# Replacements in a nanobody against ribosomal protein uS10

The target is small ribosomal subunit protein uS10 from *Gluconacetobacter diazotrophicus*.

Target sequence: MDNQNIRIRLKAYDHRVLDNSTKEIVNTAKRTGARVRGPIPLPTHIEKFTVNRSPHVDKKSREQFEIRTHRRLLDIVEPTPQTVDALMKLDLAAGVDVEIKL

Starting nanobody, numbered sequentially along the chain: QVQLVESGGGLVQAGGSLRLSCAASGRIERFLYLGWFRRAPGKEREFVATIVSETGRTFYTDSVKGRFTISRDHAKNTVSLQMNSLRPEDTAVYYCAASNMLQGPTDPEKYKYWGQGTRVTVSA

Computed backbone of the complex, before any changes:
């Protein structure tokens, strides 16, 4: 790893918000002189929940609910100190989680 | 898994000082933020101080500015909180924490790694 590259994982329930925030991060990295690899989609994480209904619905048919988390991965190559500082100052939309691996 | 272990807690008189230390099992350079949070009896966990591991930039909650100083030492792989001019309202369990989440350096929900806590009691 050499600690020169930054790997970024983005997650959100709304894929449109996710892609907009990903673009902001990419543009910010490029403006600070870094290069970017990706973004690439990662498999959507699906969590399923089963809800028991009232006794009048005591059948095999149960309701299942899904929460889908969309994900993106990108690498910032040759980041500068200005790159990290600029990323920390971004005002990203609510509903996006951005994890960095240094 | 990364493990964080706090030390330095104890009983101190108002106006006194304590230095908390947090040892990490992994290199602290891998975290974006290293921080201290506290939980007073009957209250929610609150932000105290955070340091950006790479740059040393610091963040403090208003009630501790000028009294507390967060620092990190990459060679010793520790993060420390120097607490001066302690007040009874600083009484709490203090937790060391680490995060790689870009947003929310002061938001405890963005911190994935937590220590077990060290108790600080400030007597009047």
């Amino acid at each position: 790893m050499d600690n020169q590259n930054i790997r970024i994982r983005l997650k959100a329930y709304d894929h449109r918000v996710l892609d907009n925030s990903t673009k902001e991060i990419v543009n910010t990295a490029k403006r600070t002189g870094a290069r970017v690899r990706g973004p690439i989609p990662l498999p959507t994480h699906i969590e399923k929940f089963t809800v028991n209904r009232s006794p009048h619905v005591d059948k095999k048919s149960r309701e299942q609910f899904e929460i889908r988390t969309h994900r993106r991965l990108l690498d910032i190559v040759e980041p500068t100190p200005q790159t990290v500082d600029a990323l920390m100052k971004l005002d990203l939309a609510a509903g996006v989680d951005v994890e960095i691996k240094l | 898994q990364v493990q964080l272990v706090e030390s330095g807690g104890g009983l101190v008189q108002a106006g006194g000082s304590l230095r908390l230390s947090c040892a990490a099992s992994g290199r602290i350079e891998r975290f974006l933020y290293l921080g201290w949070f506290r939980r007073a009896p009957g209250k929610e966990r609150e932000f105290v101080a955070t340091i950006v591991s790479e740059t040393g930039r610091t963040f403090y909650t208003d009630s501790v500015k000028g009294r507390f100083t967060i620092s990190r030492d990459h060679a010793k792989n520790t993060v420390s909180l120097q607490m001066n001019s302690l007040r009874p309202e600083d009484t709490a369990v203090y937790y060391c924490a680490a995060s790689n989440m870009l947003q929310g350096p002061t938001d405890p929900e963005k911190y994935k790694y937590w220590g077990q806590g060290t108790r600080v009691t400030v007597s009047a």

Every structure and binding outcome here comes from computation rather than measurement.

## 1. Mutant R27S

R27S, in the binder's CDR1, probably impairs predicted binding relative to the starting design, which remains the running best. Neither arginine nor serine keeps a consistent contact with the target. Elsewhere, binder Thr55 and Gln103 gain packing against target Asp85 and Asp97, respectively, while binder Leu102 loses target Met88. That lost nonpolar contact may matter, but nothing at position 27 itself explains the result.

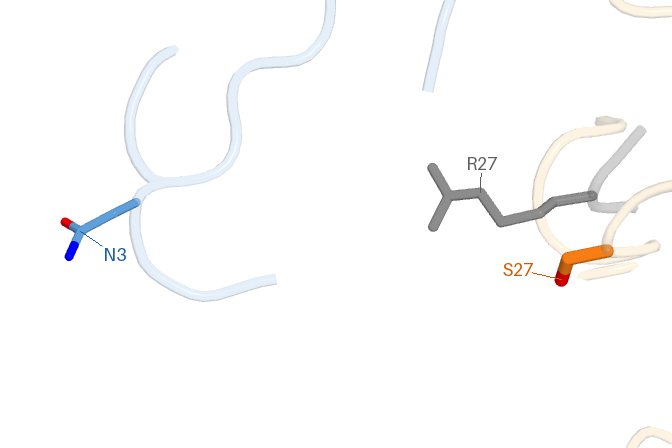
R27S is shown near target Asn3, with the old side chain in gray, the new one in orange and the target in blue. Here and below, any dashes link polar atoms that lie close in one sampled model; the discussion ignores those that don't recur across predictions.

## 2. Mutant M101Y

Predicted affinity holds about level with M101Y in CDR3, and the replacement is not kept. Tyrosine lies against the same target strand residues as methionine: Asp97, Val98 and Glu99. Binder Phe59 gains contact with target Met88, while binder Arg57 comes near the similarly charged target Lys89. The strand seems to accept a ring as readily as a flexible chain.

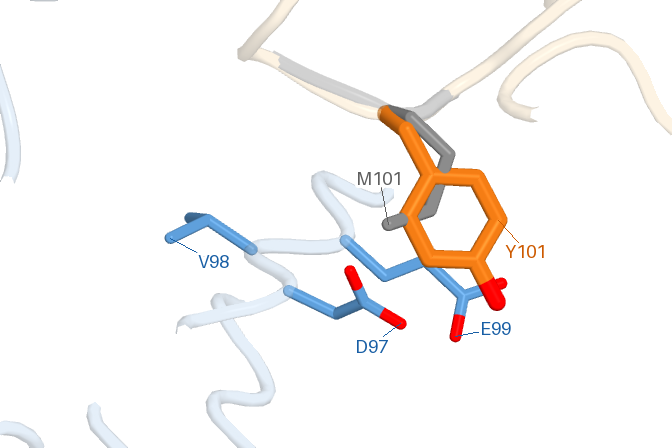
M101Y is shown with target Asp97, Val98 and Glu99.

## 3. Mutant E54I

With E54I in CDR2, the nanobody is predicted to bind far more tightly, and this mutant becomes the running best. Glutamate only grazes target Val84, whereas isoleucine rests against both that helix residue and the target's terminal Leu102. Binder Thr55 also meets target Val84, and binder Phe59 and Arg57 again approach target Met88 and Lys89, respectively.

The likely reason is a better chemical match. A carboxylate is costly to pull out of water and finds no partner in valine or leucine, while an aliphatic side chain can shield these nonpolar groups from solvent.

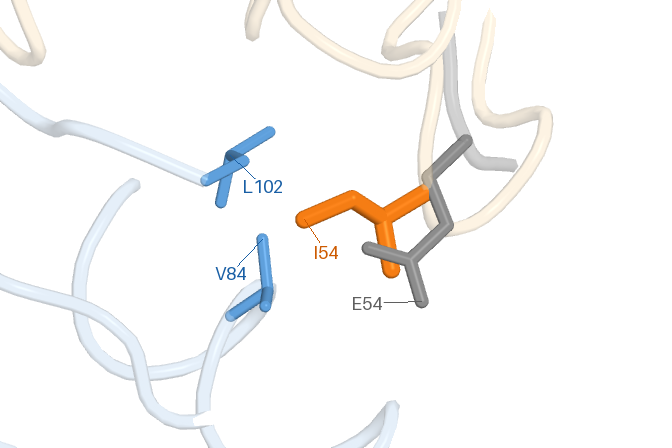
E54I is shown with target Val84 and Leu102.

## 4. Mutant N100S

The CDR3 replacement N100S comes out about even with the running best in the prediction and is set aside. Both residues form a main-chain hydrogen bond with the backbone of target Ile100, but serine lacks asparagine's additional bond to that backbone. Binder Glu29, Ile54 and Arg57 pick up target Met1, Ile6 and Asp85, respectively. Either the extra hydrogen bond is worth little or these gains offset its loss.

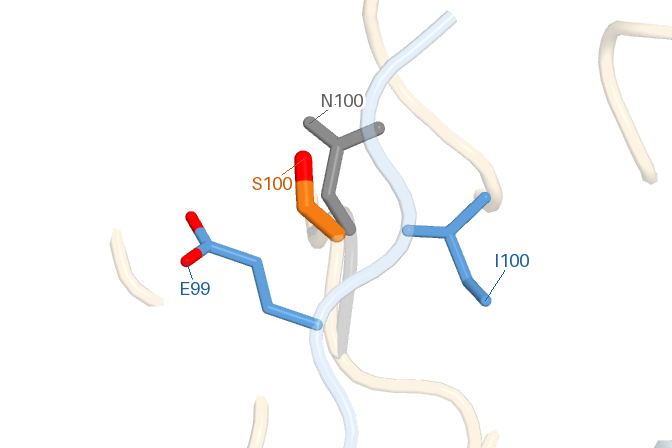
N100S is shown beside target Glu99 and Ile100.

## 5. Mutant E29D

E29D in CDR1 makes no clear difference to predicted binding, so Glu29 stays. Either acid only brushes target Leu102, and shortening it preserves the charge. Binder Arg30 gains packing and a hydrogen bond at target Leu102, and binder Gln103 settles against target Val98, without evident benefit.

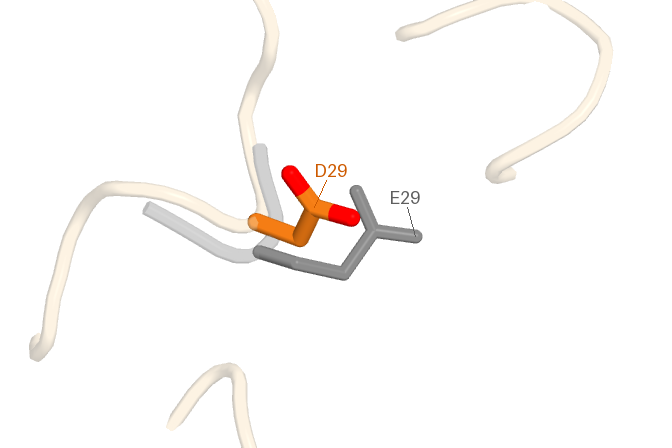
E29D is shown with no target residue near enough to draw.

## 6. Mutant I54M, T55I, M101Y, Q103R

Together, I54M and T55I in CDR2 and M101Y and Q103R in CDR3 are predicted to improve binding slightly. All four pass into the running best.

Binder Met54 touches target Ile6 as well as Val84 and Leu102. Where binder Thr55 meets only target Val84, the more hydrophobic isoleucine spans Pro81, Val84 and Asp85 of the target helix. Binder Tyr101 keeps methionine's contacts with target Asp97 and Glu99. At binder position 103, glutamine hydrogen bonds to the backbone of target Val96 and Val98; arginine bonds to the backbone of target Leu92, Ala93 and Val96 and leans on Leu92.

Arginine's reach and hydrogen bond donors plausibly suit this target loop, and broader nonpolar coverage by CDR2 may help too. No single replacement can take the credit, although M101Y alone was neutral in the starting design.

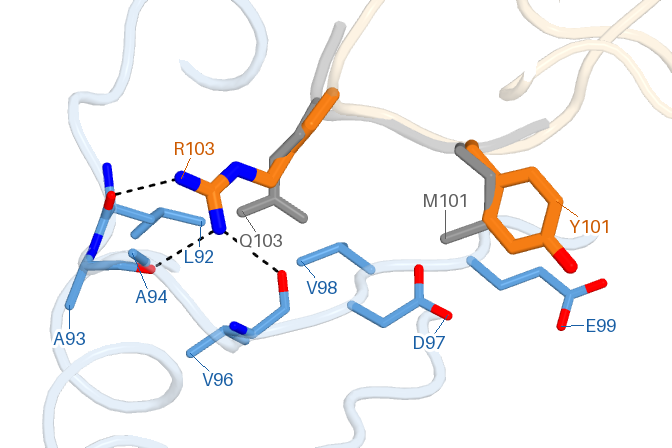
Q103R and M101Y are shown with target Leu92, Ala93, Ala94 and Val96 through Glu99.

## 7. Mutant N100S

In this new background, N100S again leaves predicted affinity essentially unchanged, and Asn100 is retained. The main-chain bond to target Ile100 survives and the additional bond disappears, this time with no gains elsewhere. This suggests that the backbone pairing matters more here than the asparagine side chain.

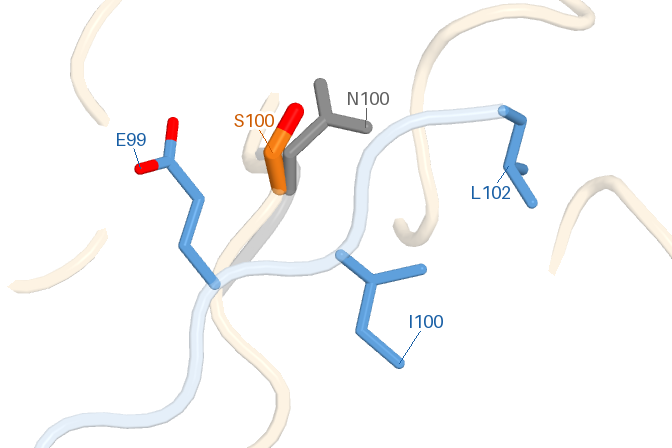
N100S is shown with target Glu99, Ile100 and Leu102.

## 8. Mutant Y101N

By the model, the CDR3 mutant Y101N is about as likely to bind as the running best, which keeps tyrosine. Packing against target Asp97 and Glu99 gives way to a hydrogen bond with Asp97. Binder Asn100 trades its extra bond to target Ile100 for packing, and binder Glu29 and Arg103 gain target Met1 and Val98, respectively. A small polar residue appears to serve about as well as a ring beside these acids.

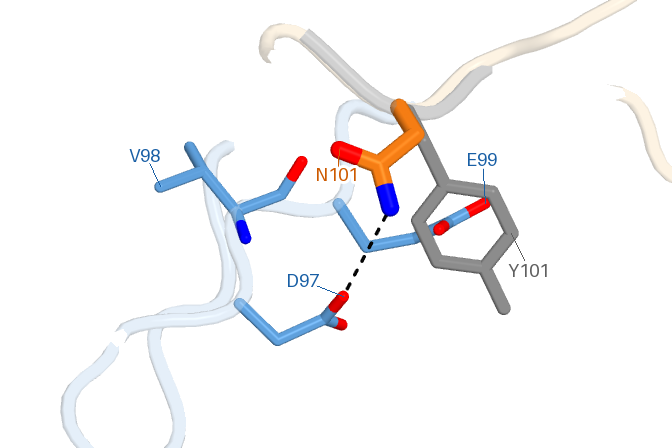
Y101N is shown alongside target Asp97, Val98 and Glu99.

## 9. Mutant F31W, M54Y, R57H, L102I

When F31W in CDR1, M54Y and R57H in CDR2, and L102I in CDR3 are combined, predicted affinity falls sharply. None is carried forward.

Binder Trp31, like phenylalanine, hardly reaches target Leu102. Binder Tyr54 touches target Met1 and Val84 but gives up methionine's contacts with target Ile6 and Leu102. Binder His57 replaces the salt bridge to target Asp85 with a hydrogen bond and packing, touches target Met88, and removes the like-charge pairing with target Lys89. Binder Ile102 loses target Met88 while preserving leucine's other contacts.

Binder Ile55 and Phe59 also lose target Val84 and Met88, respectively, and gains that include a salt bridge from binder Lys112 to target Glu99 do not compensate. Disrupted hydrophobic packing is a plausible cause, since a rigid ring or a beta-branched chain fills space differently, but the replacements' effects cannot be separated.

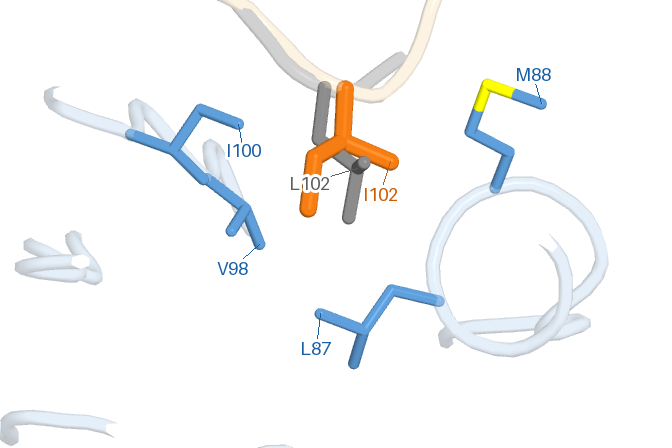
L102I is shown with target Leu87, Met88, Val98 and Ile100.

## 10. Mutant L32F

L32F in CDR1 comes out ahead in the prediction and joins the running best. Leucine makes only glancing contact with target Ile100 and Leu102. Phenylalanine sits against Val84 and Met88 of the target helix and Ile100 of the target strand. The larger ring probably fills nonpolar space between them, enough to outweigh binder Tyr33 losing its contact with target Met88.

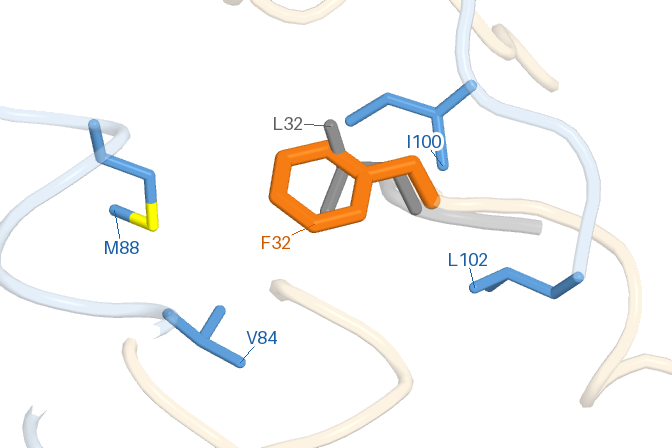
L32F is shown with target Val84, Met88, Ile100 and Leu102.

## 11. Mutant Y101F

Y101F, which removes a hydroxyl from CDR3, is predicted neither to improve nor to impair binding appreciably, and is not adopted. Both rings lie against target Asp97 and Glu99, so the hydroxyl seems dispensable. Target Met1 exchanges its contact with binder Met54 for contacts with binder Glu29 and His74.

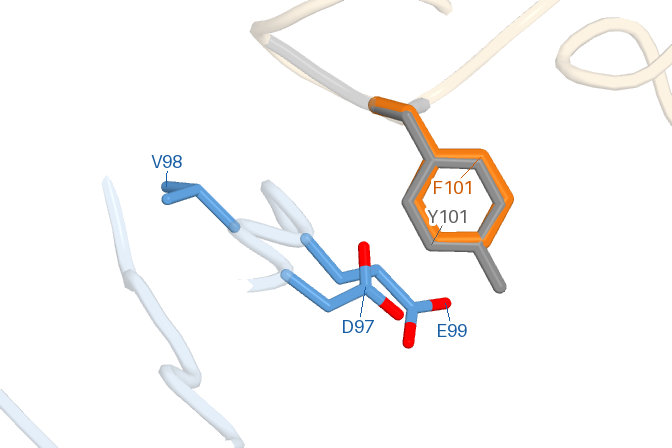
Y101F is shown next to target Asp97, Val98 and Glu99.

## 12. Mutant L102Y

The CDR3 mutant L102Y is predicted to bind much more weakly, so the running best stands. Leucine nestles among target Leu87, Met88, Val98 and Ile100 while its backbone hydrogen bonds to that of Val98. Tyrosine extends to target Leu90 and Leu92 and bonds to the Leu90 backbone, but loses both Met88 and the main-chain bond to Val98. Among other shifts, binder Glu29 approaches the like charge of target Asp2.

The ring may be too large to fit while the backbones stay paired. If so, its new contacts come at the expense of more valuable ones.

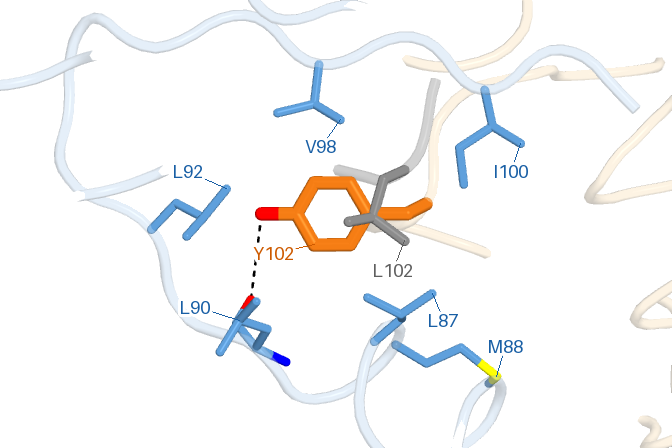
L102Y is shown with target Leu87, Met88, Leu90, Leu92, Val98 and Ile100.

## 13. Mutant N100Y

Predicted affinity scarcely moves with N100Y in CDR3, and asparagine stays. Tyrosine preserves the main-chain bond to target Ile100, as serine does, which supports a mainly backbone role for this position. Binder Ile55 and Tyr101 lose target Asp85 and Asp97, respectively, while binder Arg57 no longer sits near target Lys89.

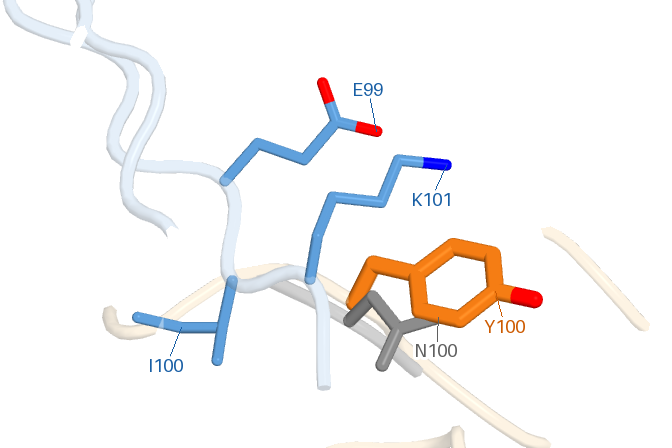
N100Y is shown with target Glu99, Ile100 and Lys101.

## 14. Mutant M54L

M54L in CDR2 roughly ties with the running best in the prediction, so methionine remains. Leucine keeps target Met1, Ile6, Val84 and Leu102 and drops Gln4, while binder Tyr101 loses target Asp97. Covering the nonpolar patch appears to matter more than which aliphatic side chain covers it.

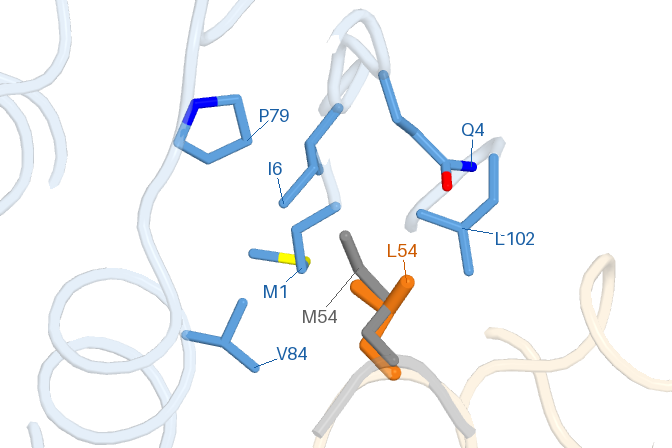
M54L is shown with target Met1, Gln4, Ile6, Pro79, Val84 and Leu102.

## The final design and what the target favors

The overall best is mutant 10, which differs from the start by L32F, E54M, T55I, M101Y and Q103R. It is predicted to bind far more tightly than the starting nanobody, and its interface is modelled with confidence.

Final sequence: QVQLVESGGGLVQAGGSLRLSCAASGRIERFFYLGWFRRAPGKEREFVATIVSMIGRTFYTDSVKGRFTISRDHAKNTVSLQMNSLRPEDTAVYYCAASNYLRGPTDPEKYKYWGQGTRVTVSA

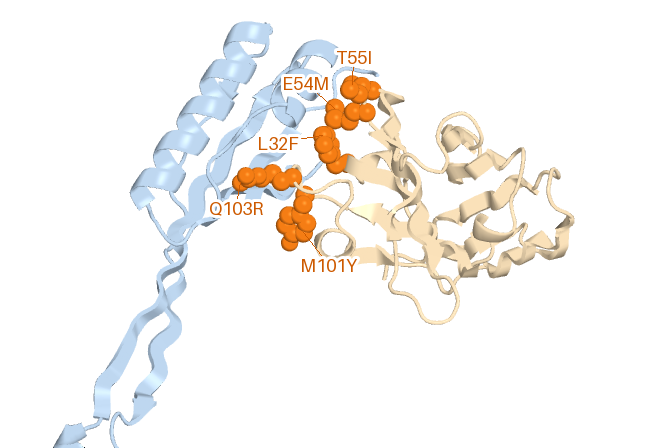
The final complex is shown with the target in pale blue, the binder in pale orange and the side chains that differ from the start as orange spheres.

The predictions favor hydrophobic coverage of target Val84, Met88, Ile100 and their neighbors. The clearest gains come from an aliphatic residue in place of glutamate at binder position 54 and from phenylalanine at 32. Binder Val52 and Phe59 add contacts with target Met88. Isoleucine at binder position 55 and arginine at 103 fit the target helix and loop, respectively, though their support is only a slight, shared gain.

Along the target strand, the predictions favor keeping the backbones of binder residues 100 and 102 paired with target Ile100 and Val98. Leucine is the preferred side chain at binder position 102, whereas 100 accepts asparagine, serine or tyrosine, and 101 accepts methionine, asparagine, phenylalanine or tyrosine.

The choices to avoid, by the model, are glutamate at binder position 54 and tyrosine at 102. The combination of F31W, M54Y, R57H and L102I is also disfavored; it sacrifices nonpolar contacts along with the salt bridge between binder Arg57 and target Asp85.